# Mutations at an antibody Fv interface with a TFIIB cyclin-like domain

The target was a transcription factor TFIIB cyclin-like domain-containing protein from Mesangiospermae.

Target sequence: MFVWNKSITPCRRSTISVAAAVIYIISQLSDERKLLKDISLATGVAEGTIRNSYKYLYPYVSRLIPSWYAKEEDLKNLSSP

Starting Fv, with heavy (HC) and light (LC) chains each numbered sequentially: VH: EVQLVQSGAEVKKPGASVKVSCKASGYFLFGSIFHWVRQAPGQGLEWMGRINIRSGEANYAQKFQGRVTMTRDTSISTAYMELSRLRSDDTAVYYCARRNLLYWGQGTLVTVSS VL: QSVLTQPPSVSEAPRQRVTISCSGSSSKIERYYIHWYQQLPGKAPKLLIYYDDNRFAGVSDRFSGSKSGTSASLAISGLQSEDEADYYCAALDYSNKVAVFGGGTKLTVL

Computed backbone of the complex, before any changes:
Amino acid sequence: MFVWNKSITPCRRSTISVAAAVIYIISQLSDERKLLKDISLATGVAEGTIRNSYKYLYPYVSRLIPSWYAKEEDLKNLSSP
Amino acid sequence: EVQLVQSGAEVKKPGASVKVSCKASGYFLFGSIFHWVRQAPGQGLEWMGRINIRSGEANYAQKFQGRVTMTRDTSISTAYMELSRLRSDDTAVYYCARRNLLYWGQGTLVTVSS
Amino acid sequence: QSVLTQPPSVSEAPRQRVTISCSGSSSKIERYYIHWYQQLPGKAPKLLIYYDDNRFAGVSDRFSGSKSGTSASLAISGLQSEDEADYYCAALDYSNKVAVFGGGTKLTVL
């Protein structure tokens, strides 16, 4: 179950940027890791904006990513922000 | 923690086929892609193909088109690679790998000799 | 037809730094993720670096990876005799659902 609080999910444009960053996290944990550029093109969110949202989400990944999707050892394989 | 266990070594005659299995354990939910890689004695690593075990979709390296078939059994989290019309230069260790080549099985030696 | 080119061999003195290059036949290696493997004689390949620059668990920080437009590099600092091995790069092309290995580089520590 993903946990949100208002300090990391600001306005409505930040909502799509947060969604793109979550897609980036999901991608890194999958068999088919996508390039950040491809996520940017698909979502319409600039790469820099995705990186910024990823940086803010990174400390919370163990709460954001359900254990049925990825184990803690897999979360260690996420790229550093 | 992810463990890939491959079937045992095999000795085959030229013209025969071999089927190698790769069973995943310790991994319960995520990941569908198995890769197959081989290494002949004294040679480099050679990618053979991949299979998505959920969909059954396989993609083969051009060199092996027509001789390799990759299949699966999703009920036991096992991928299979079958190589037909074996030649002596197919003698190699065959590896399976997952998570985009991050996790590898122990390898299966296949020896093709007359 | 992707081809990854590695130098067949490199050598360097103990405690020095060596780099091993991996370049594609096209100039756009940035469209691929690069892994690096170490293979000791008679042993299975061991993953060192994955997704260009991430160090695998248990791998010494003497090993690092980098990638720029036309090539990728594995760097090994503080060379030790146990670093003598074959080193392979692999490129993963998710869009075309293929992977390819470089030809390997034999590292000798003089």

All structures and outcomes below were predicted computationally, and none has been tested by experiment.

## The CDRs around the target's Asp31 loop

Step 1 introduced HC Phe28Tyr in CDR-H1, where the phenylalanine lay against target Trp68 and Lys71. The modelled interaction was about as strong as before, and the starting design remained the running best. The tyrosine made no lasting contact, suggesting that this packing contributed little.

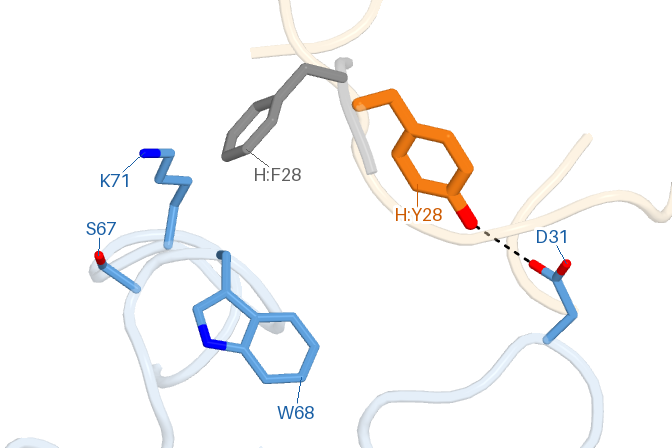
HC Phe28Tyr near target Trp68 and Lys71, with the old side chain in gray, the new one in orange and target residues in blue. These views use one predicted model apiece and draw its polar contacts as dashes; some don't hold up in repeat predictions, and the text doesn't count them.

Step 2 combined HC Arg50Gln + LC Tyr51His. The CDR-H2 arginine had formed a salt bridge with target Glu32, and the CDR-L2 tyrosine had rested against target Arg33. The calculation disfavored the pair, which was dropped. The Fv could not be placed reliably, so the lost charge and the smaller ring were both possible causes.

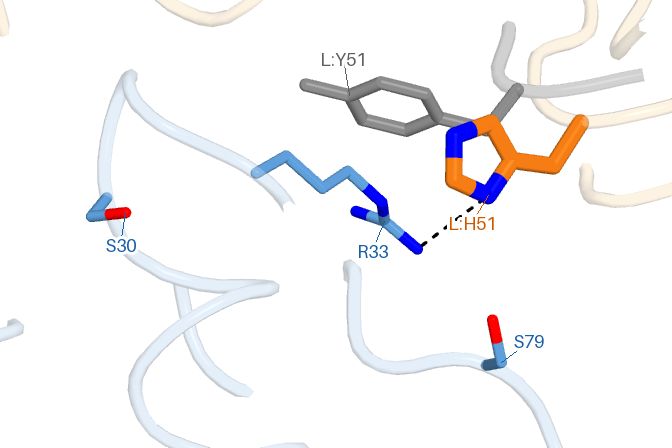
LC Tyr51His beside target Ser30 and Arg33.

In step 3, HC Arg99Lys replaced a CDR-H3 arginine that hydrogen-bonded to the target's Leu29 backbone and paired with its Asp74. Predicted binding hardly moved, and arginine was retained. The lysine found no stable partner, and the bridge from HC Arg50 to target Glu32 also disappeared. These contacts did not explain the unchanged outcome.

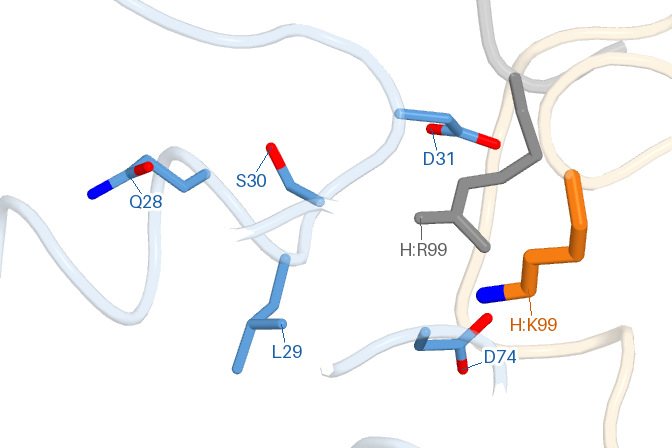
HC Arg99Lys with target Leu29, Asp31 and Asp74.

Step 4 tested HC Ile33Asp + LC Arg31Thr. The CDR-H1 isoleucine had contacted target Asp31 through packing and a backbone hydrogen bond, while the CDR-L1 arginine had touched target Leu35 and paired with Asp38. The modelled interaction got weaker, and neither mutation was kept. No dependable binding geometry emerged. Adding a negative charge and removing a positive one, both near acidic target residues, may have been responsible.

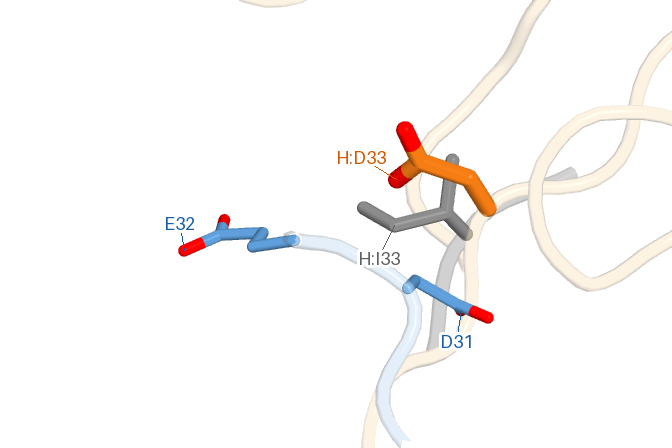
HC Ile33Asp beside target Asp31 and Glu32.

HC Ser32Asn, in step 5, altered a CDR-H1 residue with a backbone hydrogen bond to target Asp31. The calculation showed no preference, so serine stayed. Asparagine preserved that bond and HC Gly31 gained one to the same aspartate, while HC Ile33 and Asn100 lost theirs and HC Arg50 lost its salt bridge. The polar network appeared able to rearrange at little cost.

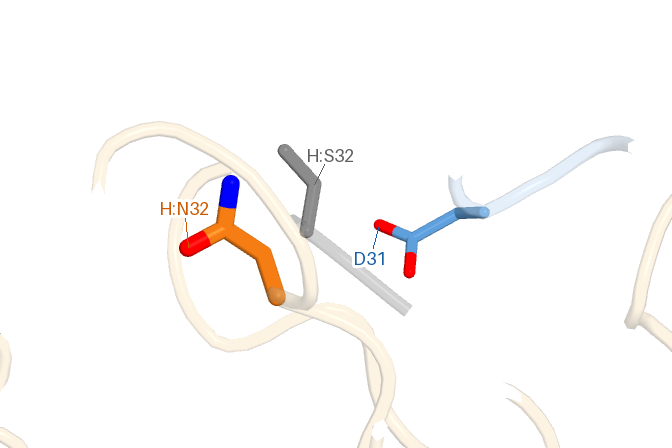
HC Ser32Asn next to target Asp31.

Step 6 paired HC Phe28Leu + HC Ser32Thr, at the positions touching target Trp68 and Lys71 and target Asp31, respectively. Predicted binding was again similar, and the running best stood. Leucine made no persistent contact, whereas threonine kept the backbone bond. Both positions seemed tolerant, as expected for position 32 if its contact came from the main chain.

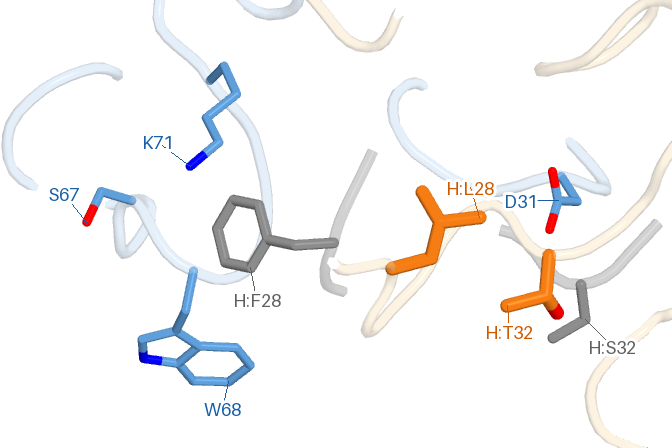
HC Phe28Leu + HC Ser32Thr with target Asp31, Trp68 and Lys71.

Step 7 made HC Asn100Trp + LC Tyr94Gly. The CDR-H3 asparagine had lain against target Asp31 and hydrogen-bonded to its backbone, and the CDR-L3 tyrosine had covered target Glu32 and Lys34. This combination was predicted to diminish binding and was discarded. The resulting complex was too uncertain to interpret. Crowding by the tryptophan, loss of the tyrosine's surface, or both could have contributed.

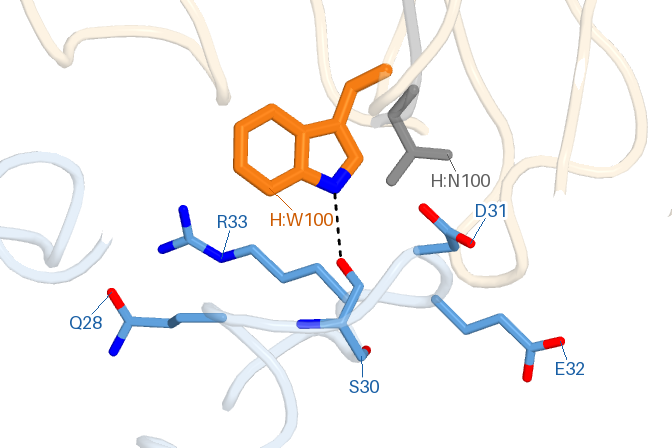
HC Asn100Trp near target Ser30, Asp31 and Glu32.

## CDR-H1 and the LC surface facing Arg33 and Asn77

Step 8 brought together HC Gly31Trp + LC Tyr50Lys. The CDR-H1 glycine had only grazed target Asp31, and the framework tyrosine had leaned on target Asn77 and hydrogen-bonded to it. The modelled interaction got stronger, and this design became the running best. Tryptophan brushed target Asp31 and Tyr69, while lysine lay along Asn77 and bonded to its backbone. A flexible donor may have suited that site, but the individual contributions were unresolved.

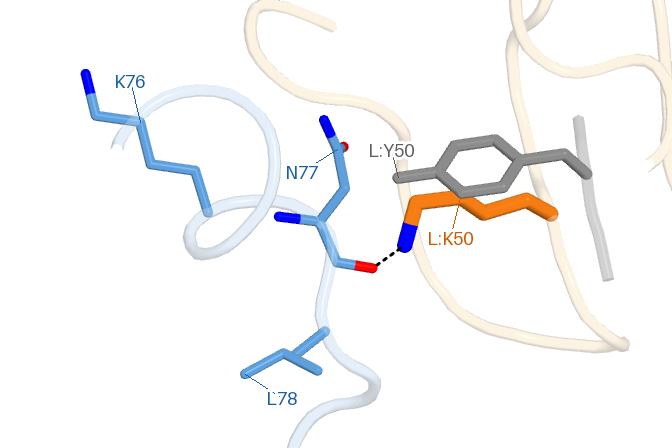
LC Tyr50Lys with target Lys76, Asn77 and Leu78.

In step 9, the mutations were LC Tyr33Leu + LC Ala57Gly. The CDR-L1 tyrosine had spanned target Arg33, Lys34 and Leu35, hydrogen-bonding to the Lys34 backbone, and the CDR-L2 alanine had made a backbone bond to target Asn77. The pair was disfavored by the calculation and set aside. No trustworthy placement was obtained. Leucine lacks tyrosine's flat ring and hydroxyl, a plausible cause, although glycine might also have loosened CDR-L2.

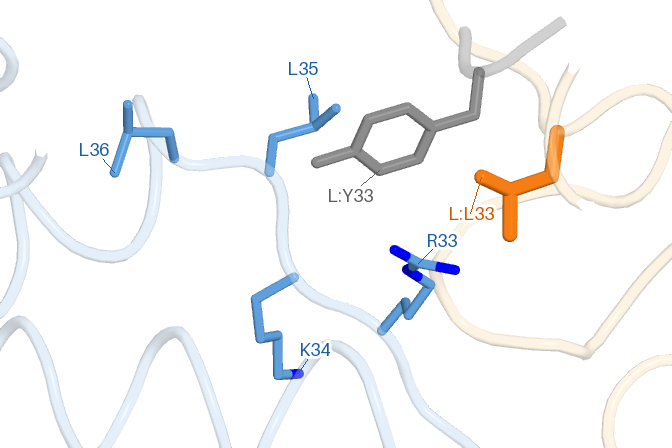
LC Tyr33Leu alongside target Arg33, Lys34 and Leu35.

Step 10 examined HC Ile33Leu + LC Phe56Ser. The isoleucine had sat against target Asp31 with its backbone bond in place, and the CDR-L2 phenylalanine had touched target Asn77. A large boost in binding was predicted, and both mutations entered the running best. Leucine kept the Asp31 contacts, while serine had no regular partner. HC Trp31 settled against target Tyr69, LC Lys50 moved its bond from the backbone of target Asn77 to the side chain, and LC Asn54 left target Ser79 and bonded to the Lys76 backbone. Either mutation may have let the Fv seat more closely.

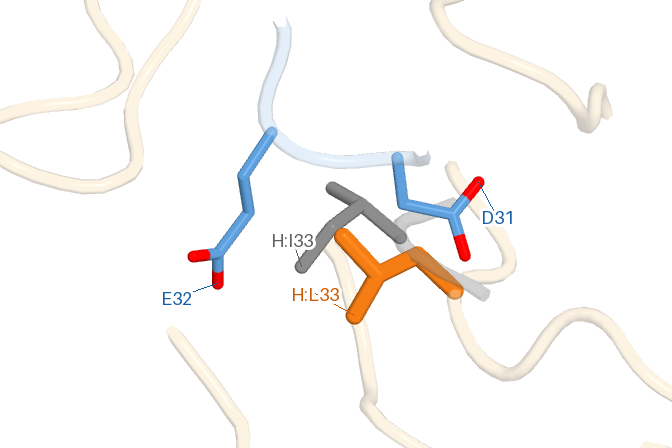
HC Ile33Leu beside target Asp31 and Glu32.

Step 11 applied HC Leu33Arg + LC Tyr33Val, changing the leucine on target Asp31 and the tyrosine across target Arg33 to Leu35. The modelled interaction became much weaker, and the pair was rejected. Arginine retained the Asp31 contacts and added a salt bridge to target Glu32, but valine lost hold of the target. HC Phe30, Trp31 and Ser32 also gave up contacts. The new bridge apparently could not offset the missing ring, disturbance of CDR-H1, or both.

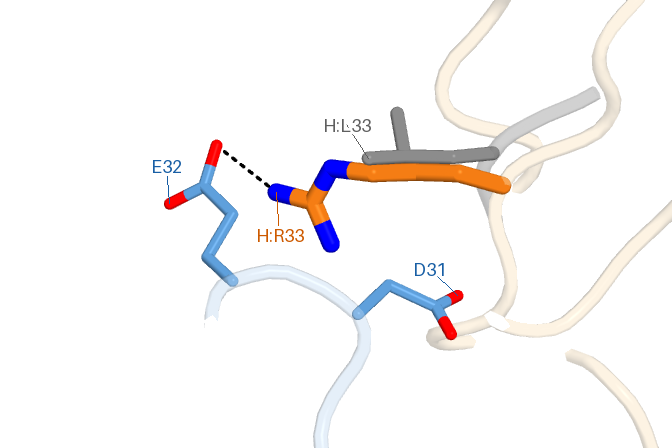
HC Leu33Arg with target Asp31 and Glu32.

## CDR-H3 and the flanking loops

Step 12 combined the reversion and substitution HC Trp31Gly + HC Arg99Lys. By then, the tryptophan covered target Leu29 to Asp31 and Tyr69, bonding to the Tyr69 backbone, while the arginine engaged target Leu29 and Asp74. Predicted binding was essentially unchanged, and the running best was kept. Both replacements made only glancing contact, and HC Leu33 gained packing with target Glu32. Neither large side chain seemed essential, which hinted that LC Lys50 had mattered more in step 8.

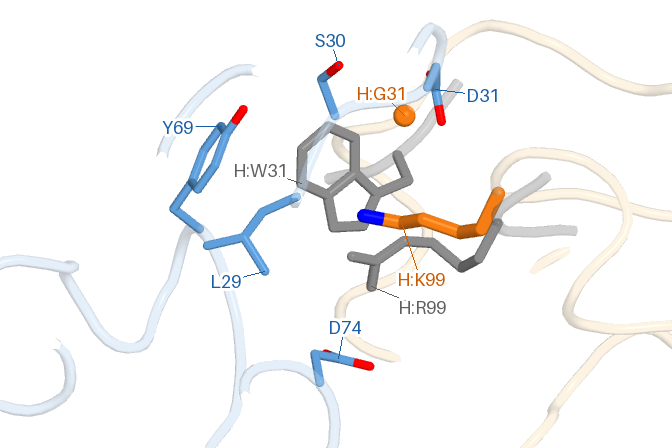
HC Trp31Gly + HC Arg99Lys near target Leu29, Asp31, Tyr69 and Asp74.

Step 13 introduced LC Tyr33Glu + LC Asn54Gln. The tyrosine had covered target Arg33 to Leu35, and the CDR-L2 asparagine had hydrogen-bonded to the target backbone from Lys76 to Leu78. The calculation disfavored this design, and it went no further. Glutamate paired with target Arg33 and touched Leu35 but lost Lys34, while glutamine merely rested on target Ser79. HC Arg99 and Tyr103 also lost hydrogen bonds. Charge pairing was probably a poor exchange for the ring and the backbone contacts.

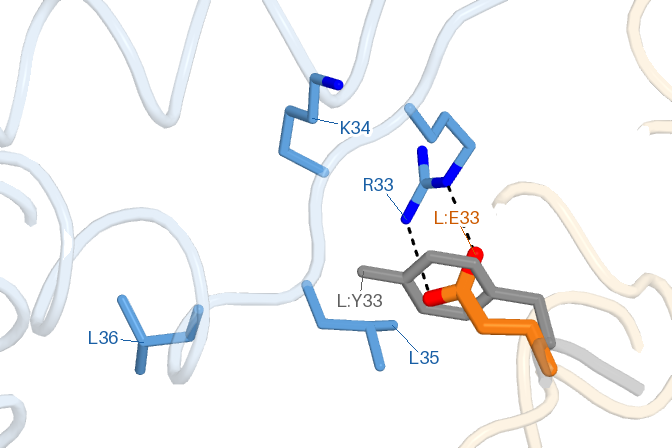
LC Tyr33Glu facing target Arg33, Lys34 and Leu35.

In step 14, HC Tyr103Asn + LC Tyr51Glu replaced a CDR-H3 tyrosine hydrogen-bonded to target Asp74 and the CDR-L2 tyrosine against target Arg33. Binding was predicted to diminish sharply, so both tyrosines stayed. The arrangement of the complex was left unresolved. Asparagine may have been too short to reach Asp74, or glutamate unable to replace the packing against Arg33.

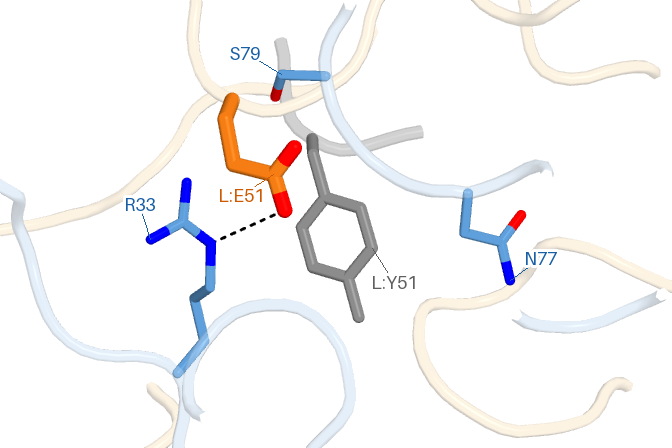
LC Tyr51Glu near target Arg33, Asn77 and Ser79.

Step 15 tested HC Asn100Tyr alone, at a residue then bonded to the target's Ser30 backbone and touching its Asp31. The modelled interaction weakened, and asparagine was retained. Tyrosine made no sustained contact, and HC Leu33 lost its backbone bond to target Asp31. Together with step 7, this suggested that a bulky aromatic fitted poorly where a compact amide could reach the target backbone.

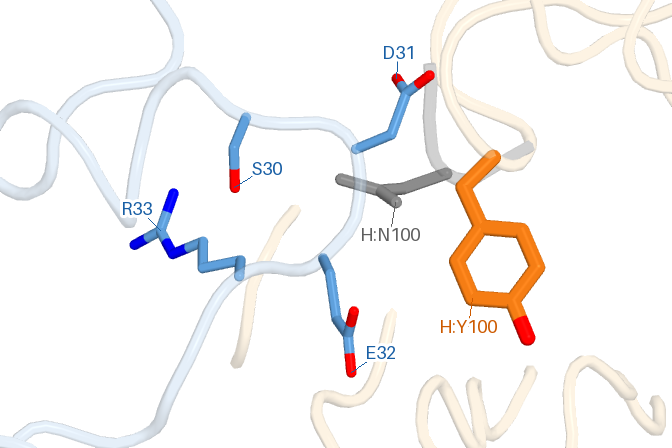
HC Asn100Tyr with target Ser30, Asp31 and Glu32.

Step 16 made HC Ser32Pro, replacing the serine whose backbone bonded to target Asp31. The calculation favored it, and it joined the running best. Proline, which has no backbone NH, only skimmed Asp31. HC Trp31 traded packing on target Leu29 for a hydrogen bond to its backbone, and HC Leu33 gained contact with target Glu32. Since asparagine and threonine had brought no gain here, proline may have helped by restraining CDR-H1 in a suitable shape.

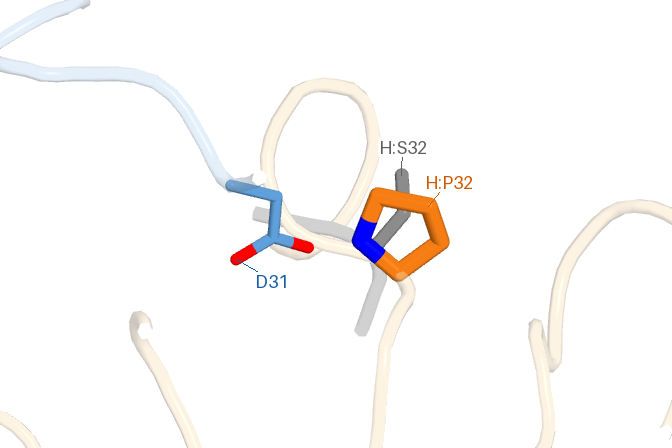
HC Ser32Pro next to target Asp31.

## The interface as a whole

The best design overall carried HC Gly31Trp + HC Ser32Pro + HC Ile33Leu + LC Tyr50Lys + LC Phe56Ser. Its modelled interaction was much stronger than that of the starting Fv, although the interface was predicted with only moderate confidence.

Final sequence: VH: EVQLVQSGAEVKKPGASVKVSCKASGYFLFWPLFHWVRQAPGQGLEWMGRINIRSGEANYAQKFQGRVTMTRDTSISTAYMELSRLRSDDTAVYYCARRNLLYWGQGTLVTVSS VL: QSVLTQPPSVSEAPRQRVTISCSGSSSKIERYYIHWYQQLPGKAPKLLIKYDDNRSAGVSDRFSGSKSGTSASLAISGLQSEDEADYYCAALDYSNKVAVFGGGTKLTVL

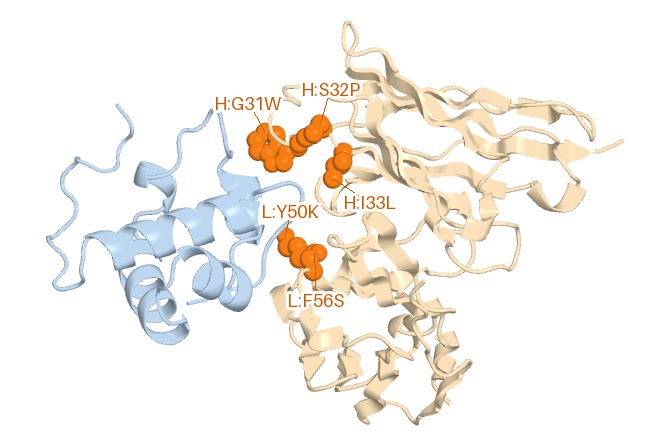
The final complex, with the target in pale blue, the Fv in pale orange and side chains differing from the start as orange spheres.

The predictions favored a binder that enclosed the target's Leu29 to Leu35 segment through packing and backbone hydrogen bonds. On the HC side, this meant proline at 32, aliphatic leucine at 33 and a compact asparagine at 100. On the LC side, tyrosines at 33, 51 and 94 lay along target Glu32 to Leu35. Every design replacing one of them was disfavored, though each carried another mutation as well.

Around this core, the favored design placed HC Arg50 at target Glu32, LC Arg31 at target Asp38, and HC Arg99 and Tyr103 at target Asp74. Near target Lys76 and Asn77, it used polar LC Lys50 and Asn54, with a small serine at LC 56. HC Phe30 and Trp31 covered target Trp68 and Tyr69, although Trp31 appeared replaceable, as did HC Phe28 and Arg99.

The calculations argued against a large aromatic at HC 100 and, less directly, against charged residues at HC 33 or trading the LC tyrosines for acidic or aliphatic side chains. New salt bridges did not rescue predicted binding when aromatic packing and backbone hydrogen bonds were lost with them.